# Shaping a minibinder against a Terrilactibacillus decarboxylase

The target is 2-oxo-4-hydroxy-4-carboxy-5-ureidoimidazoline decarboxylase from Terrilactibacillus.

Target sequence: MMSIEDFNHASASECEKCLDGVFESSPWIMKQAIILRPYPSLQALFDRMVTIVRESSIENQLNLIKAHPKLGTRNRMSNESTEEQKTAGLNQLSDDEYNQFLLMNEQYMTTFGFPFILAIKGKSKQEIYEAMETRLQHNQAEEFECALKEIFTIAFFRLKDRLTDNLESKLNNI

Starting minibinder: DLVAEALRLAADPDADLDVAFRILFRVFAGLARAGRQGEGTPAFLRYQEAFHALFRELQRRDPRRLRRELRQ

Structure prediction before any mutation:
């Protein structure tokens, strides 16, 4: 685990390795954030990355959304996505549960043109299913914003696994 | 054949809706079978294309019925 002070003084290559996978298949976010060092805190780094995404083109935002794997998929995923879904129990679905997630994913994709994204940490399979049903009722603009917000939540959880604010926080987390 | 039938129905704005809805759910069953063996396989992609095409046409023609049928 790297401190924010270490991050501010590390090589660009080391920083890229640290941030790799924080945003799914989107290295352009981390590359811009690295150029804008130093950061006073983990939160400041995160807020900068959020700003980079929000100020980017709609096409870049859509591509970021489209890079995410479907919930309950048997497709290959990043290590981060695999671990997150395993923790929620999505790696061991019954055939009926798989069919439910498959139908909801395909319905969502057809309706909105991008995958359903949810930060699933701490959620049960039933809570995830209910969130999908609720989100299917949104209009296109509402759902695009919801998808971005979920991506930011996922990115923050991933960032906290890699960086800490200071030596005191570092010692407390060991 | 099932995939070909679904694509034909999706391209026909006058297709019988009862037939089209039955074919939609048969295509979904094929998609689910293919997906359990591996998403992204040629079979999965064929069924996925057919499902999305027919789904889109049915959503255009009768969105209320589509919503009702999917709840089952």
């Amino acid at each position: 685990m790297m401190s924010i002070e270490d991050f501010n003084h590390a090589s660009a290559s080391e920083c890229e390795k640290c941030l790799d996978g924080v945003f799914e298949s989107s290295p352009w976010i981390m590359k811009q954030a690295i150029i804008l060092r130093p950061y006073p805190s983990l939160q400041a780094l995160f807020d900068r990355m959020v700003t980079i995404v929000r100020e980017s083109s709609i096409e870049n935002q859509l591509n970021l959304i489209k890079a995410h794997p479907k919930l309950g998929t048997r497709n290959r995923m990043s290590n981060e996505s695999t671990e997150e879904q395993k923790t929620a129990g999505l790696n061991q679905l019954s055939d009926d549960e798989y069919n439910q997630f498959l139908l909801m994913n395909e319905q969502y994709m057809t309706t909105f043109g991008f995958p359903f994204i949810l930060a699933i940490k701490g959620k049960s399979k039933q809570e995830i299913y209910e969130a999908m049903e609720t989100r299917l009722q949104h209009n296109q603009a509402e759902e695009f914003e919801c998808a971005l917000k979920e991506i930011f939540t996922i990115a923050f959880f991933r960032l906290k696994d890699r960086l800490t604010d200071n030596l005191e926080s570092k010692l407390n987390n060991i | 054949d099932l995939v070909a039938e679904a694509l034909r129905l999706a391209a026909d704005p006058d297709a019988d809706l009862d037939v089209a809805f039955r074919i939609l759910f048969r295509v979904f069953a094929g998609l689910a079978r293919a997906g359990r063996q591996g998403e992204g396989t040629p079979a999965f992609l064929r069924y996925q294309e057919a499902f999305h095409a027919l789904f889109r046409e049915l959503q255009r023609r009768d969105p209320r019925r589509l919503r009702r049928e999917l709840r089952q």

Every structure and effect on binding described here comes from computation, not experiment.

## Helix 2 and the target's leucines

The first mutant combines F28N, R36L and L70N. The binder's Phe28 (helix 2) rests against the target's Asn99, Leu102 and Leu103, and its Leu70 (helix 4) against Leu103 and Gln107. Its Arg36 (helix 2) forms a salt bridge with Asp95, hydrogen bonds to Asn99 and lies along Tyr98. The prediction places this mutant far below the parent sequence, with no reliable binding mode. Losing nonpolar cover and a charge pair together may be too much.

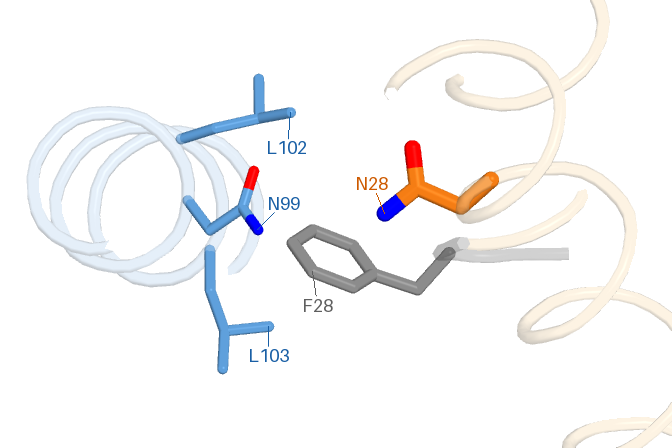
F28N, overlaid on the parent's pose, beside the target's Asn99, Leu102 and Leu103, with the old side chain gray, the new one orange and target residues blue. These views use one predicted model apiece and draw its polar contacts as dashes; only those that persist from model to model count as bonds in the text.

Next come I23V and L31F, both in helix 2. Ile23 has no consistent target contact, while Leu31 touches the target's Glu106. The computed outcome is positive for binding, and this mutant becomes the parent sequence. Phe31 reaches Leu102 as well as Glu106, and the binder's Arg36 gains a backbone hydrogen bond with the target's Arg74. Val23 stays clear, so better nonpolar coverage by the ring is the likelier explanation, though neither substitution is tried alone.

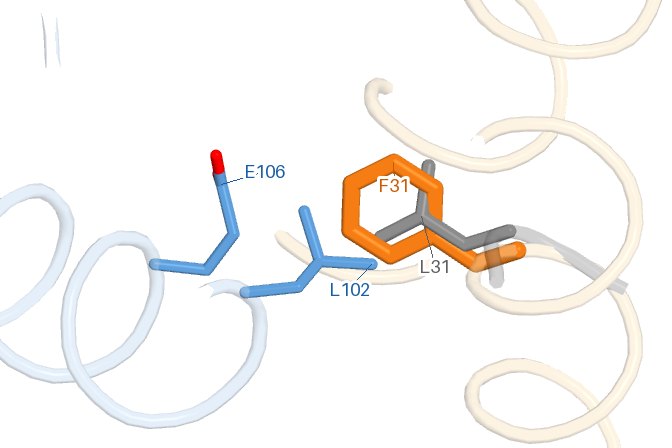
L31F with the target's Leu102 and Glu106.

R36K and L70I alter the binder's partner for Asp95 and its leucine against Leu103 and Gln107. As far as predicted binding goes, the pair is detrimental. Lys36 keeps its contacts with Asp95, Tyr98 and Asn99 but loses the salt bridge and the bond to Arg74, while Ile70 no longer reaches Gln107. Arginine's broad, forked tip may serve several partners in a way lysine's cannot.

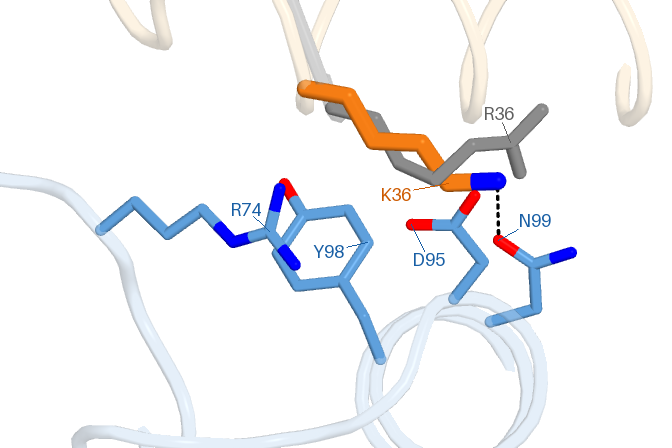
R36K among the target's Arg74, Asp95, Tyr98 and Asn99.

## The aromatic side chains

F51L and F55I change helix 3, where Phe51 lies against the target's Leu103 and Glu106, and Phe55 against Gln107 and Thr110. Modelling puts the mutant far below the parent sequence and yields no trustworthy complex. Both replacements are hydrophobic, suggesting that size or shape matters at one or both sites.

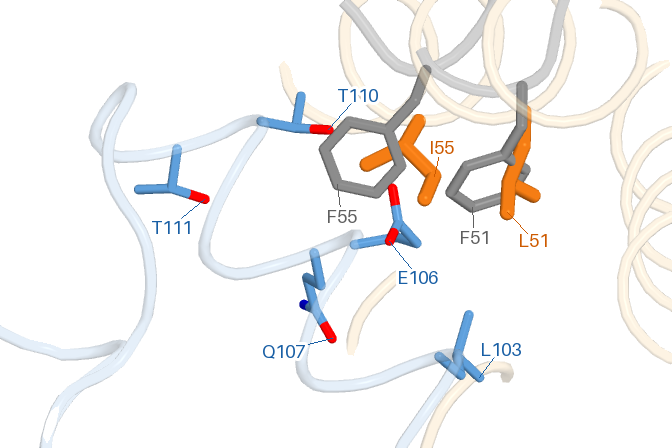
F51L and F55I near the target's Leu103, Glu106, Gln107, Thr110 and Thr111.

F28M and F31M replace the binder rings that cover the target's Asn99, Leu102 and Leu103, and its Leu102 and Glu106, respectively. The computed effect on binding is strongly negative. Met28 keeps the same partners, but Met31 loses Glu106 and the binder shifts. Its Ala32 gains contacts with Arg74, Asp95 and Tyr98, while its Gly35 and Arg36 lose backbone hydrogen bonds. Flexible methionines may set the helix's position less well.

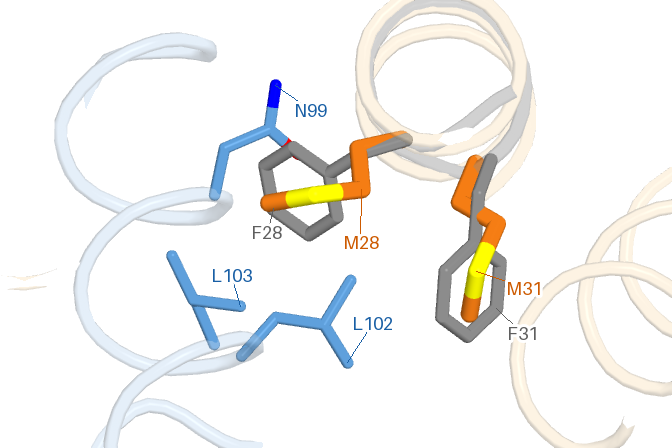
F28M and F31M by the target's Asn99, Leu102 and Leu103, with the old binder overlaid on the new pose.

In A32R and F44Y, the outgoing Ala32 (helix 2) sits against the target's Asn99, and Phe44 (helix 3) only grazes Tyr98. For predicted binding, the combination is highly detrimental, leaving the binder's placement uncertain. Arginine may not fit alanine's space, or the added hydroxyl may be unwelcome.

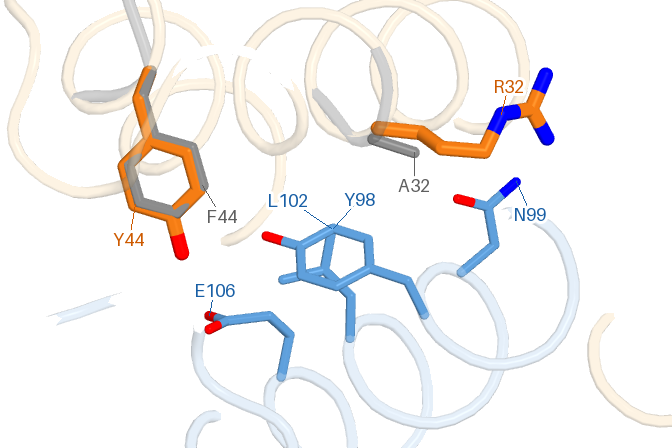
A32R and F44Y, overlaid on the parent's pose, near the target's Tyr98, Asn99, Leu102 and Glu106.

## Around Glu106 and Thr110

The next mutant carries G30N, H52R and Q59R. Gly30 (helix 2) has no regular target partner. On helix 3, His52 hydrogen bonds to the target's Glu106, and Gln59 to Thr111. The prediction places this mutant above the parent sequence, which it replaces. Arg52 forms a salt bridge with Glu106 and touches Thr110, Arg59 hydrogen bonds to Thr110 and Thr111, and Asn30 stays out of contact. The arginines' reach and the new charge pair plausibly help, but their shares cannot be separated.

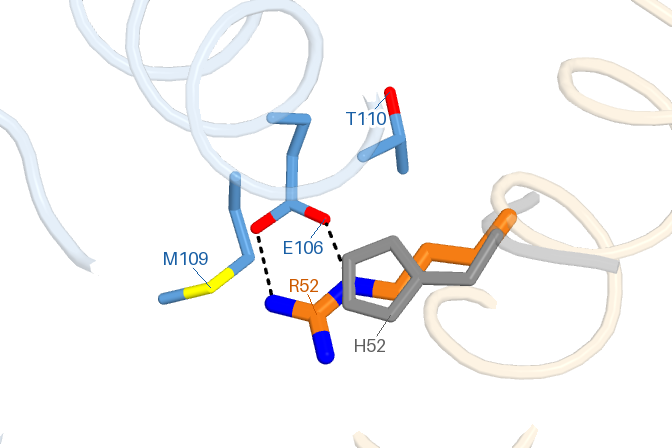
H52R with the target's Glu106, Met109 and Thr110.

F31K and F55G replace the binder's ring over Leu102 and Glu106 and its ring over Gln107 and Thr110. The computed outcome is sharply negative for binding, and no dependable pose emerges. Lysine could in principle pair with Glu106, but it covers a leucine poorly, and glycine both removes a side chain and tends to loosen helices.

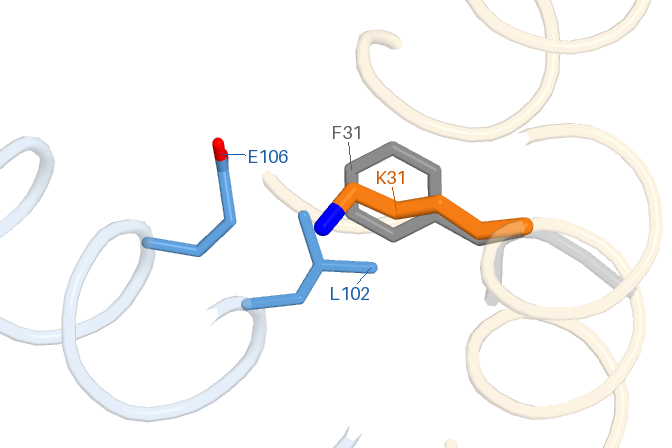
F31K, overlaid on the parent's pose, beside the target's Leu102 and Glu106.

## The binder's loop and neighboring helices

E39H and R52S come next. The binder's loop residue Glu39 hydrogen bonds to the target's Thr73, Tyr98 and the backbone of Arg74, while its Arg52 pairs with Glu106. Binding is expected to suffer greatly. His39 bonds to Thr73, Asn75 and Tyr98, but backbone bonds to Arg74 disappear, and Ser52 only brushes Glu106 and Thr110. Small gains along helix 3 apparently cannot offset those losses and the missing salt bridge.

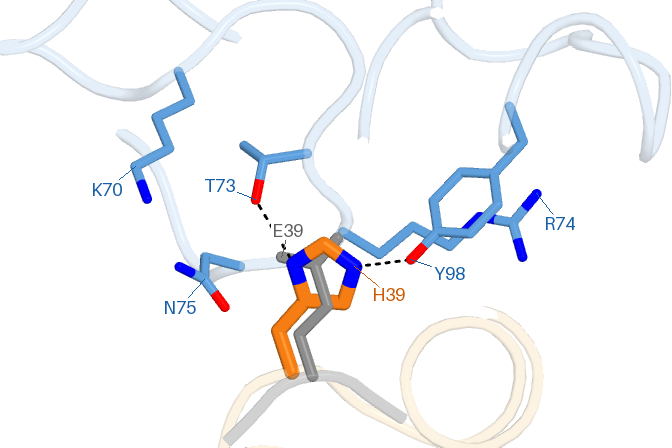
E39H among the target's Lys70, Thr73, Arg74, Asn75 and Tyr98.

V3I changes a helix 1 residue with no lasting target contact, and F31L swaps the ring on the target's Leu102 and Glu106 for the original leucine. Modelling ranks the mutant far below the parent sequence, without a credible pose. This fits a preference for Phe31, yet the starting design docked with leucine, so contacts alone do not explain the size of the drop.

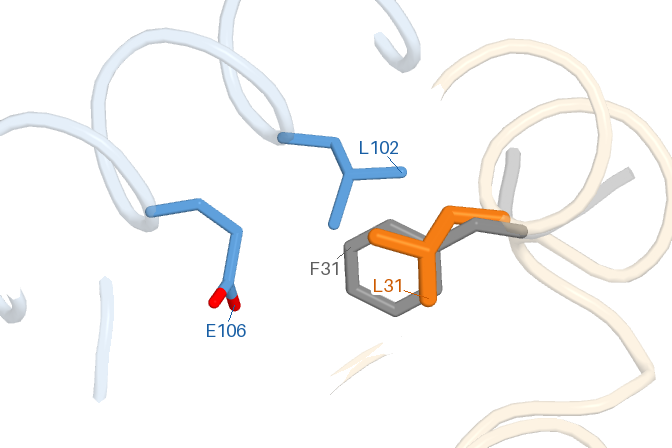
F31L beside the target's Leu102 and Glu106.

E39R and R56H replace the binder's glutamate at the target's Thr73–Asn75 loop and a helix 3 arginine that skims Thr110. The computed result is strongly negative for binding, with no well-defined complex. Arg39 would trade a hydrogen bond acceptor for a positive charge near the target's Arg74, a plausible source of trouble.

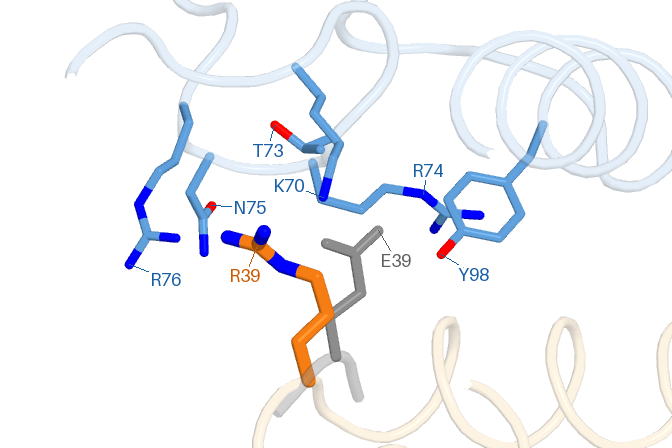
E39R near the target's Lys70, Thr73, Arg74, Asn75, Arg76 and Tyr98.

## Facing Leu103 and Gln107

F28V and E57L change the binder's ring over Asn99, Leu102 and Leu103 and a helix 3 glutamate with no stable target contact. For predicted binding, the pair is beneficial and becomes the parent sequence. Val28 touches only Leu103, and Leu57 remains out of contact. The binder's Phe31 now also reaches Leu103 and its Glu39 bonds to Asn75, though some contacts with Arg74 and Thr110 fade. A compact residue at 28 may let its neighbors settle better, but Leu57 could contribute indirectly.

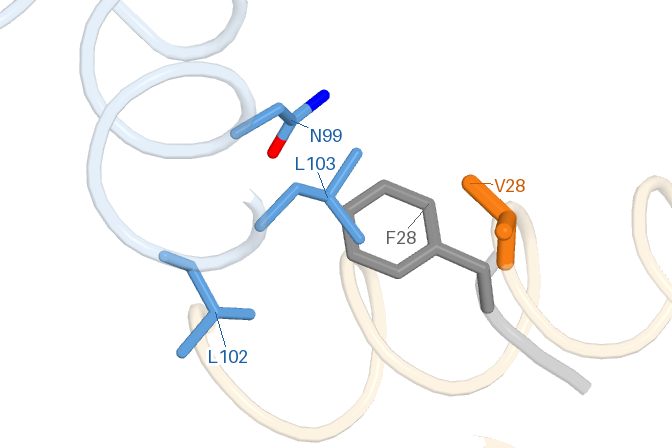
F28V with the target's Asn99, Leu102 and Leu103.

F31T and F55I replace the binder's ring spanning Leu102, Leu103 and Glu106 and its ring against Gln107 and Thr110. The prediction falls far below the parent sequence and offers no convincing arrangement. These smaller, beta-branched residues probably cover too little and suit helices less well.

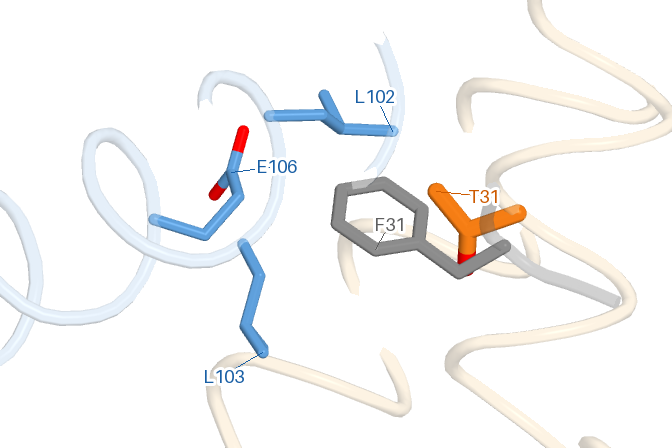
F31T beside the target's Leu102, Leu103 and Glu106.

Another mutant joins V28W, Q48R and F55L. The binder's Val28 touches the target's Leu103, its Gln48 (helix 3) hydrogen bonds to Glu106, and its Phe55 covers Gln107 and Thr110. The computed outcome is heavily negative for binding, and docking is unresolved. Tryptophan may crowd the interface, Arg48 may compete with Arg52, or Phe55 may be missed.

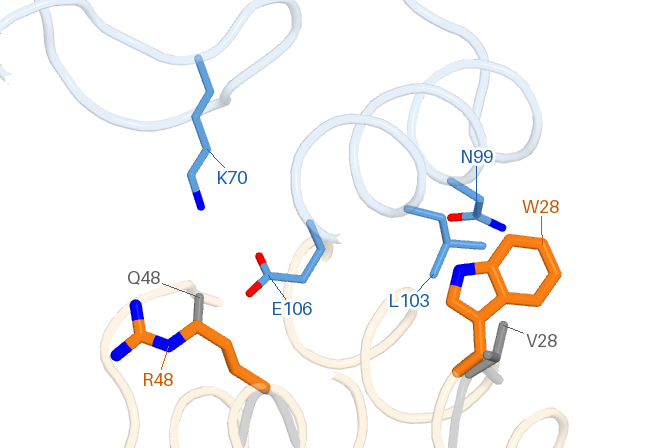
V28W and Q48R, overlaid on the parent's pose, near the target's Lys70, Asn99, Leu103 and Glu106.

V28M, R56D and L70K alter binder residues touching the target's Leu103, Thr110 and Gln107, respectively. As far as modelled binding goes, the set is very detrimental, with no secure pose. Reversing a charge and putting lysine in a nonpolar position could each be costly.

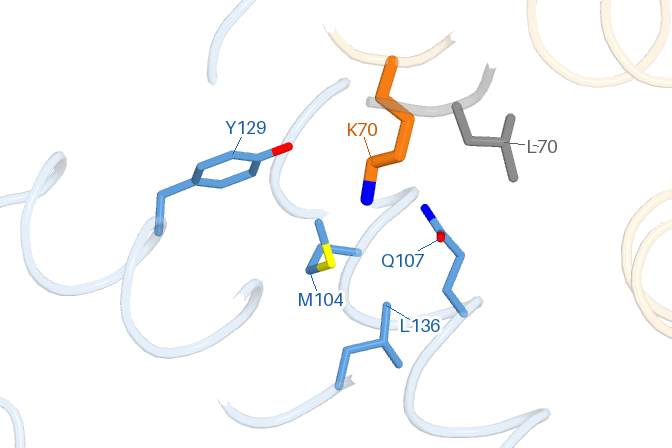
L70K, overlaid on the parent's pose, near the target's Met104, Gln107, Tyr129 and Leu136.

## The whole interface

The best design carries I23V, F28V, G30N, L31F, H52R, E57L and Q59R. It is predicted to bind far better than the start, with a confidently modelled interface.

Final sequence: DLVAEALRLAADPDADLDVAFRVLFRVVANFARAGRQGEGTPAFLRYQEAFRALFRLLRRRDPRRLRRELRQ

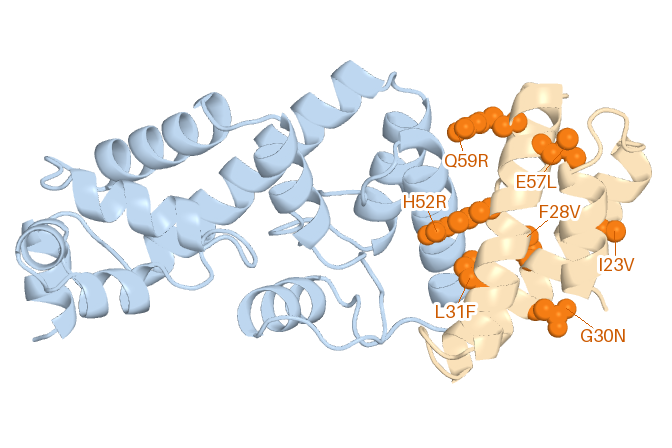
The final complex, with the target pale blue, the binder pale orange and side chains that differ from the start as orange spheres.

The predictions favor nonpolar cover along the target's helical stretch from Leu102 to Thr110. On the binder, that means phenylalanines at 31, 51 and 55, with leucine at 70. Position 28 needs no ring, and valine serves in the best design.

Around that patch, they favor binder side chains with matching polar partners: Arg36 for the target's Asp95 and Asn99, Glu39 for its Thr73–Asn75 loop and Tyr98, Gln48 and Arg52 for Glu106, and Arg59 for Thr111.

Because substitutions always came in groups, these individual preferences remain inferences. The predictions argue against replacing the rings at 31, 51 and 55, giving up the salt bridges at 36 and 52, adding bulk at 32, or placing positive charge at 39.